Researcher: The surface this nanobody covers on a phage Holliday junction resolvase is the target's N-terminal strand, the loop after it and the end of a nearby helix.

The target sequence is MKKRIEIFYLENDKNLGNPKGSSRPRFSGGGHTYMPAPYVKHKKFVAEQLPDLMIDKPIRLTIEFYFKPSKSWPKHKKESHIGQPHSIKPDIDNLLKTILDAGNNKLWTDDVLISEIRTFKKWDSVARTVLIIEELNNDEQDV

The starting nanobody is QVQLVESGGGLVQPGRSLRLSCAASGYTISKSNLAWYRQAPGKQRELVASILRNGDTVYADSVKGRFTISRDNGKNTVYLQMNSLKPEDTAVYYCNVGYADYWGQGTQVTVSS

Folding the sequences together gives this model.
């Protein structure tokens, strides 16, 4: 079984306008940790777009990150980046972490089930994240 | 059994309007993001507009201010109002339920003088 999910972003909010990487937890003293509010808001926004699939089988996950150029860029700079690799912050491992965290107990029962990952990040005219989830079975693993 | 049926396409002159509809059956559209895509001959399918589960909307830059996506959860139908049509809007338009690979057959829109 193969599922395709699109996560869209809102250009009018700097924390919701593009894919966002996971932040480091912050330490408040007294034995407490917390996540920065912009990350918490972003992760919630992503999770709210995800279906409750609760896949409990091994999966292959493809994640495509599409970034929209900044509104402040000149038009020619925006256009020249469309379709090109995205090679600035956020780092792709931090982007991946956000998706794995948002998908836990929603797309899959536990991210330990993810046995294969393919991912890239690119510039595009519309900011979005595309997830392609494929359940693995014995026929594909048989050999 | 999920089915998506697009309608409302046609041949129109530049500057005119069309309203596309996508009727869903076997699926409750309020449970997912909904999108309109289009594909011109020899080109890849591209996003036109999306309406998110929470009601927020997203548009490709090429259609902002001209196209409006909406939904009627009671009729289980998603719409695309296309105003000020241009020849570059010529394509087959597909609706999509955002978290599953459910696609309609598409409806042709041709904008030509």
């Amino acid at each position: 079984m193969k599922k395709r999910i699109e996560i869209f972003y809102l250009e009018n909010d700097k924390n919701l306008g593009n894919p966002k990487g996971s932040s480091r937890p912050r330490f408040s003293g007294g034995g407490h940790t917390y996540m920065p509010a912009p990350y918490v808001k972003h992760k919630k926004f992503v999770a709210e777009q995800l279906p409750d699939l609760m896949i409990d089988k091994p999966i292959r996950l493809t994640i495509e990150f599409y970034f929209k150029p900044s509104k402040s860029w000149p038009k020619h700079k925006k256009e020249s980046h469309i379709g090109q690799p995205h090679s600035i912050k956020p780092d792709i491992d931090n982007l991946l972490k956000t998706i794995l965290d948002a998908g836990n107990n929603k797309l899959w029962t536990d991210d330990v089930l993810i046995s294969e990952i393919r991912t890239f990040k690119k510039w595009d005219s519309v900011a979005r994240t595309v997830l392609i989830i494929e359940e693995l079975n014995n026929d594909e693993q048989d050999v | 059994q999920v089915q998506l049926v697009e309608s409302g396409g046609g041949l129109v002159q530049p500057g005119r309007s069309l309203r596309l509809s996508c009727a869903a059956s076997g699926y409750t559209i309020s449970k997912s993001n909904l999108a309109w895509y289009r594909q011109a001959p020899g080109k890849q399918r591209e996003l036109v507009a999306s309406i998110l589960r929470n009601g927020d909307t997203v548009y490709a830059d090429s259609v902002k201010g001209r196209f409006t996506i909406s939904r009627d959860n009671g009729k289980n139908t998603v719409y695309l109002q296309m105003n000020s049509l241009k020849p570059e809007d010529t394509a087959v338009y597909y609706c999509n339920v955002g978290y599953a690979d459910y696609w309609g057959q598409g409806t042709q829109v041709t904008v030509s003088s």

How does one sit on the other?

Modeller: Every structure and outcome here is a computed prediction, with no binding measured. Numbering runs sequentially along each chain, without an antibody scheme. The binder's CDR3 lies along the target strand, CDR2 reaches target F8 and the helix end around Q49, and CDR1 and the framework add polar contacts. The parent sequence is whichever design leads at the time.

Researcher: The first round makes the replacement L52F in the binder's CDR2. What happens?

Modeller: It ranks far lower than the parent sequence. Binder L52 packs against target F8 and F45, and with phenylalanine there the complex has no reliable pose. An aromatic ring might seem a natural partner for those rings, but it is larger and more rigid than leucine and may not fit.

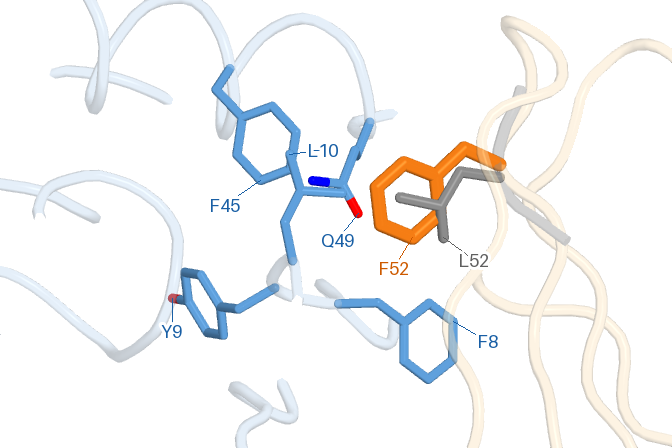
L52F near target F8, Y9, L10, F45 and Q49, with the old side chain gray, the new one orange and target residues blue. The close-ups each come from a single predicted structure, whose polar contacts are dashed; the description keeps to bonds found in a majority of the models.

Researcher: What about L52V, with A100Q and D101E in CDR3?

Modeller: This variant underperforms badly in silico. In the parent sequence, binder A100 grazes target R4 and D101 rests against it, but the variant's placement is too uncertain to assign contacts. Valine may be too short to span target F8 and F45, though either CDR3 replacement could also be responsible.

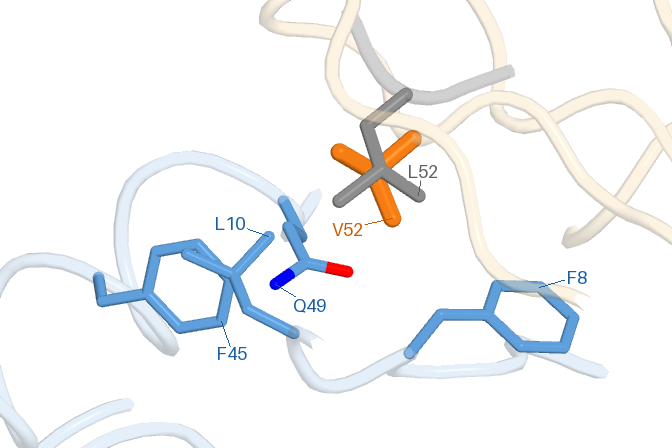
L52V beside target F8, L10, F45 and Q49.

Researcher: Next come R53D in CDR2, and G98W and Y99G in CDR3.

Modeller: Together they are predicted to destabilize the complex severely, and no dependable pose emerges. Binder R53 donates hydrogen bonds to the backbone of target E48 and L50, which an aspartate side chain cannot do. Binder G98 pairs backbone to backbone with target E6, where tryptophan adds considerable bulk. Glycine at 99 removes the ring lying against target I5, P51 and L53. Any of these could account for the drop.

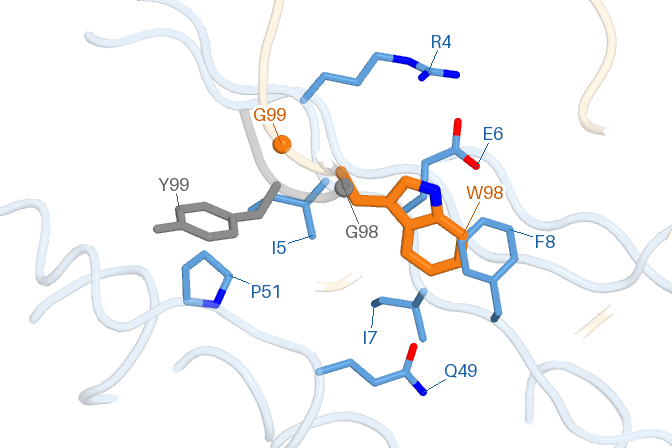
G98W and Y99G overlaid on the parent pose, with target R4, I5, E6, I7, F8, Q49 and P51.

Researcher: And R53K by itself?

Modeller: It ranks about level, so the parent sequence stays. The lysine keeps the hydrogen bond to the backbone of target E48, drops the one to L50 and packs against Q49. Like arginine, it sits near the positive target K106. Either long, basic side chain seems to suit the exposed carbonyls at this helix end.

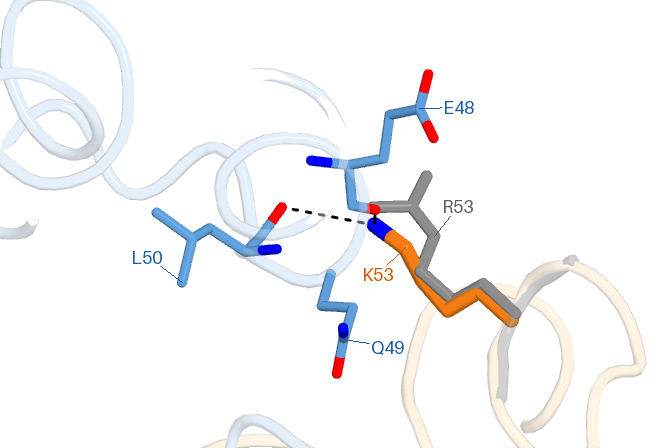
R53K beside target E48, Q49 and L50.

Researcher: How does D101K fare in CDR3?

Modeller: Far lower in the ranking. The aspartate's packing against target R4 gives way to an unresolved binding mode. Target K2, K3 and R4 form a positive stretch, so repulsion of the new lysine is a reasonable inference.

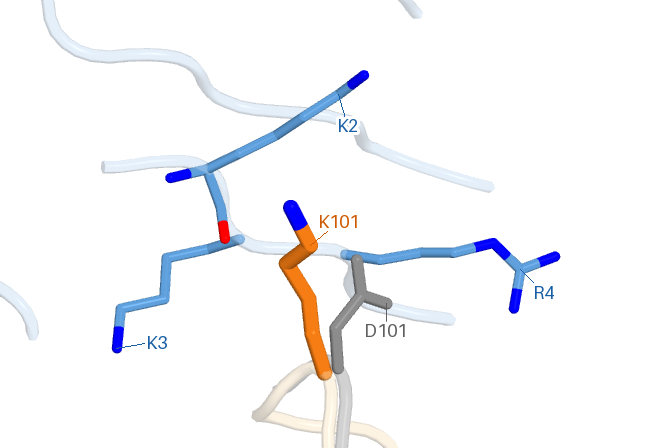
D101K overlaid on the parent pose, near target K2, K3 and R4.

Researcher: Suppose we combine S50F in CDR2 with Y99L and Y102I in CDR3.

Modeller: That combination underperforms by a wide margin in silico and settles into no trustworthy pose. The small binder S50 already touches target F8, so phenylalanine could crowd it. Leucine reshapes the side chain covering target I5, P51 and L53, while binder Y102 has no lasting target contact to lose. Their effects cannot be separated.

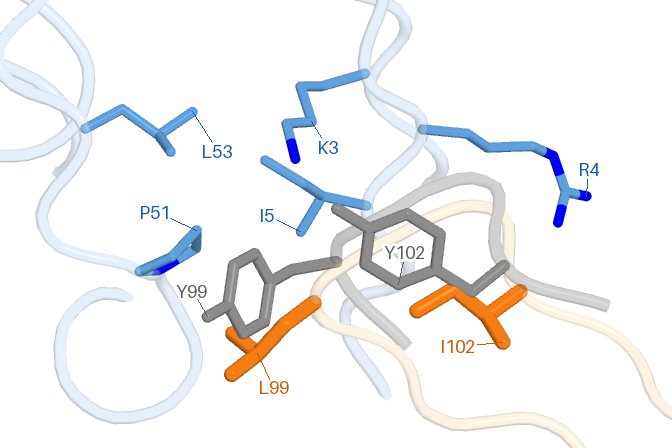
Y99L and Y102I with target K3, R4, I5, P51 and L53.

Researcher: What does D56Y do in CDR2?

Modeller: It is predicted to destabilize the complex strongly. Binder D56 packs against target L10, and with tyrosine the nanobody cannot be placed with confidence. A ring could in principle pack well on leucine, so the old contact does not explain this; space or the shape of CDR2 may matter.

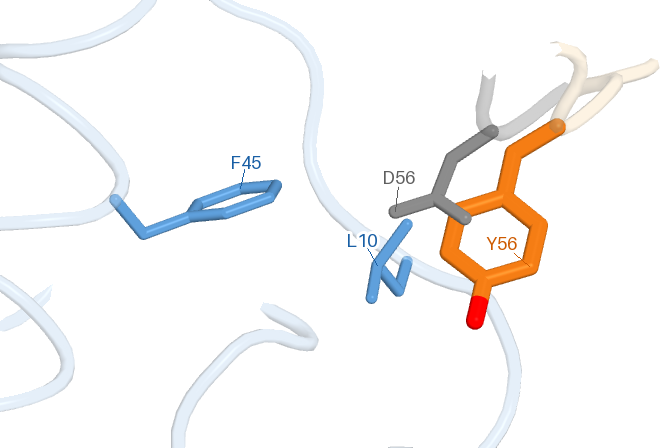
D56Y near target L10 and F45.

Researcher: Now take D56G and T57N in CDR2, plus Y99W.

Modeller: They rank lower than the parent sequence, again without a clear pose. Glycine removes the side chain resting on target L10, which binder T57 only brushes. Tryptophan puts a larger ring by target I5 and P51. Lost packing or crowding is plausible, but neither is isolated.

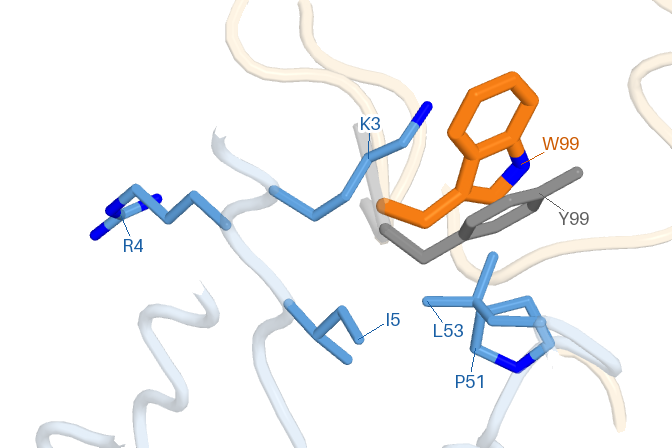
Y99W with target K3, R4, I5, P51 and L53.

Researcher: What is the effect of Y99K alone?

Modeller: The variant underperforms heavily in silico. Tyrosine covers the nonpolar target I5, P51 and L53, whereas lysine yields no credible docked arrangement. Putting a charge on that greasy patch, near the target's basic N-terminus, is probably costly.

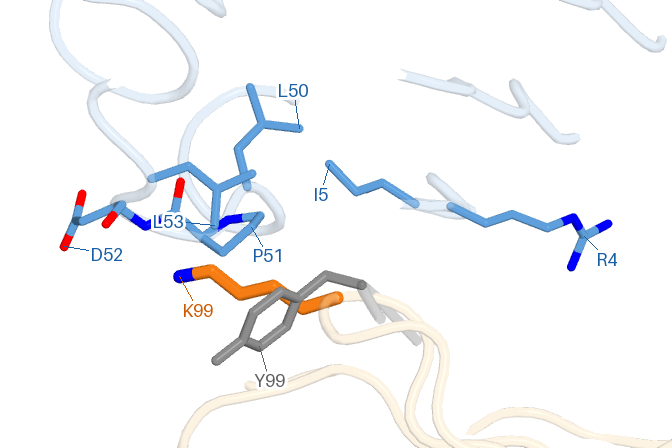
Y99K overlaid on the parent pose, among target R4, I5, L50, P51, D52 and L53.

Researcher: Another round joins R53K, D56G and G98T.

Modeller: This one ranks lower. Binder T98 keeps the backbone hydrogen bond to target E6 and adds packing against F8. However, binder K53 now only skims target E48, without arginine's hydrogen bonds, and G56 hardly reaches target L10. Since R53K alone is neutral, suspicion falls on the other replacements or on the combination.

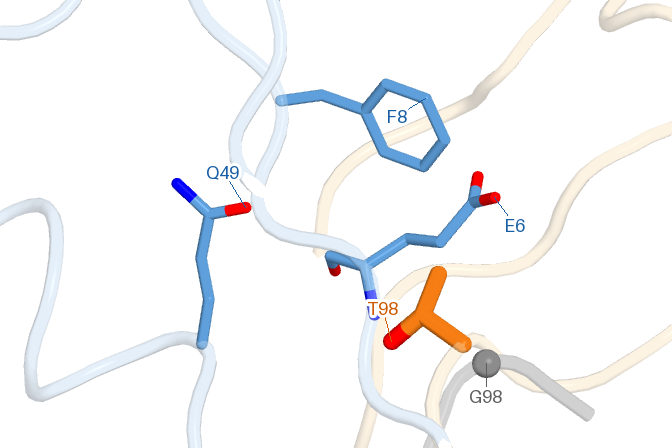
G98T beside target E6, F8 and Q49.

Researcher: And R53K with A100E and D101P?

Modeller: That set outperforms the parent sequence in silico and takes its place. Binder K53 hydrogen-bonds to the backbone of target E48 and packs against Q49. Binder E100 just grazes target R4, as alanine does, and P101 packs against target K2 where aspartate meets R4. Elsewhere, binder N33 gains packing on target F8, Y37 on E6, and Y99 on K3.

Proline may stiffen CDR3, while glutamate preserves a negative charge near the basic stretch. The neutral result for R53K alone points toward these CDR3 replacements, but neither can be credited individually.

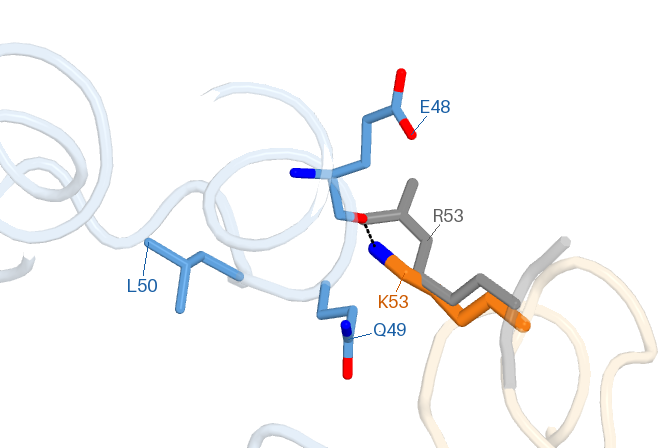
R53K with target E48, Q49 and L50.

Researcher: On that new parent sequence, what does L34T in CDR1 do?

Modeller: It is predicted to stabilize the complex and is carried forward. Neither leucine nor threonine makes a persistent target contact, and binder L52 even loses packing against target Q49, so contacts do not explain the gain. This position usually faces the nanobody core, and threonine might subtly reposition the neighboring binder N33.

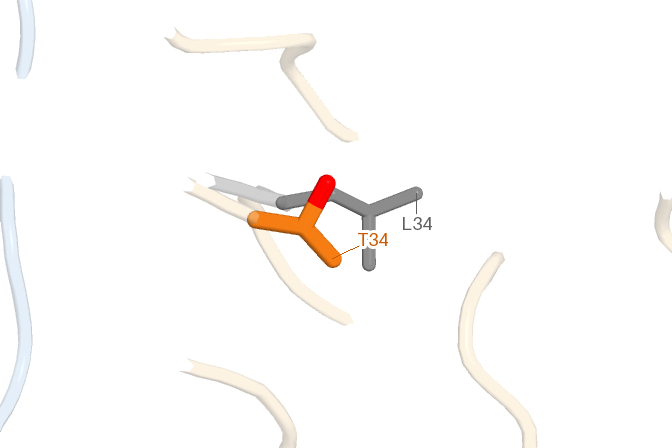
L34T, with no target residue close enough to be drawn.

Researcher: How does L52I compare?

Modeller: Its rank is essentially unchanged, and leucine is retained. Isoleucine keeps the packing on target F8 and also touches Q49, to no evident benefit. Being the same size as leucine, it presumably fits where the larger phenylalanine may not.

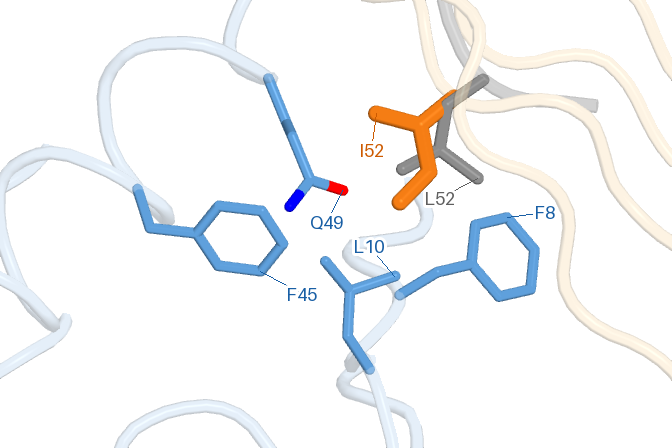
L52I beside target F8, L10, F45 and Q49.

Researcher: What about T28D in CDR1, Y59L in CDR2 and Y99V?

Modeller: They perform on a par with the parent sequence in silico and are not kept. Binder position 28 has no steady contact either way, and Y59L gives up a faint touch on target V126. Binder V99 loses target I5 but retains packing on K3 and P51 and the backbone hydrogen bond to R4. Meanwhile, binder L52 picks up target F45 and Q49, and binder K53 loses its Q49 packing and nears target K106. A ring at 99 thus appears dispensable in this background, though the other replacements could be compensating.

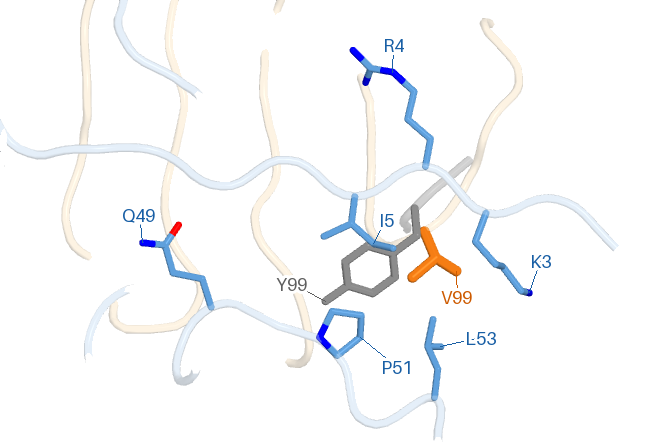
Y99V with target K3, R4, I5, Q49, P51 and L53.

Researcher: And N33Q in CDR1?

Modeller: Glutamine ranks lower, so asparagine stays. Binder N33 hydrogen-bonds to target Q49 and the backbone of E6 while packing on F8. Q33 keeps the E6 and F8 contacts, but bonds to the backbone of Q49 and packs against that residue. The contacts show no obvious loss; the longer side chain may simply bridge strand and helix less comfortably.

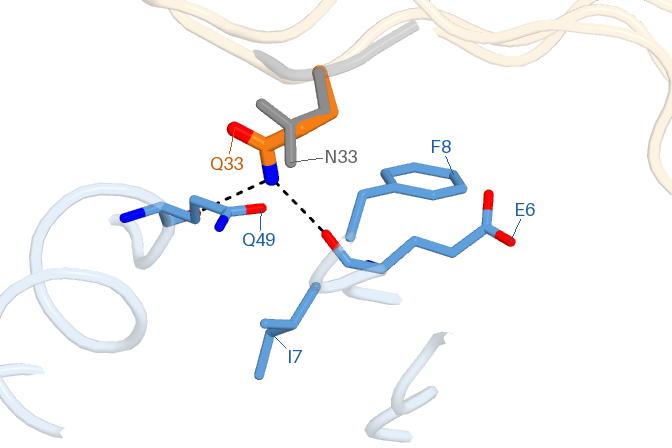
N33Q beside target E6, I7, F8 and Q49.

Researcher: Which design leads overall?

Modeller: The one carrying L34T, R53K, A100E and D101P. It ranks far higher than the starting nanobody, with moderate confidence in its predicted interface.

Its sequence is QVQLVESGGGLVQPGRSLRLSCAASGYTISKSNTAWYRQAPGKQRELVASILKNGDTVYADSVKGRFTISRDNGKNTVYLQMNSLKPEDTAVYYCNVGYEPYWGQGTQVTVSS

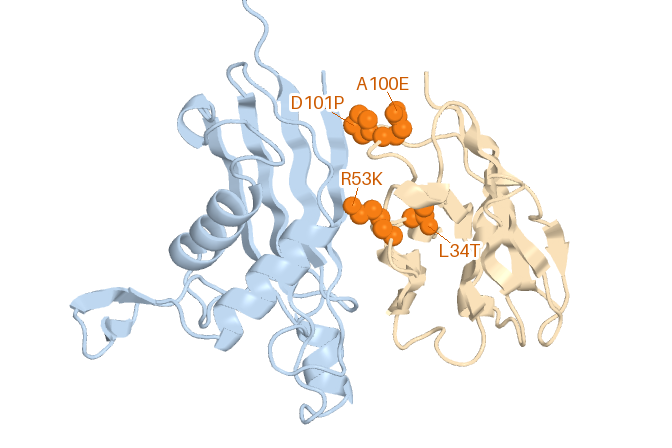
The whole final complex, with the target pale blue, the binder pale orange and side chains that differ from the start as orange spheres.

Researcher: So what does this target want from a binder?

Modeller: The predictions favor close, uncrowded packing around target F8, supplied by binder N33, L47, S50, L52 and V58, with leucine or isoleucine at 52. They favor the short amide at binder 33 between target E6 and Q49, and lysine or arginine at 53 for the backbone at the helix end.

Along the target strand, they favor CDR3 backbone pairing and an uncharged side chain at binder 99 against target P51, either tyrosine or, in one combination, valine. Binder E100 with P101 suits the basic N-terminus, and T34 seems to help indirectly. In the framework, where no replacement is tested, binder Y37 hydrogen-bonds to target R4, E6 and R128, while binder D61 and K64 form salt bridges with target K68 and E11, respectively.

The predictions disfavor phenylalanine at binder 52, tyrosine at 56, glutamine at 33, and lysine at either 99 or 101.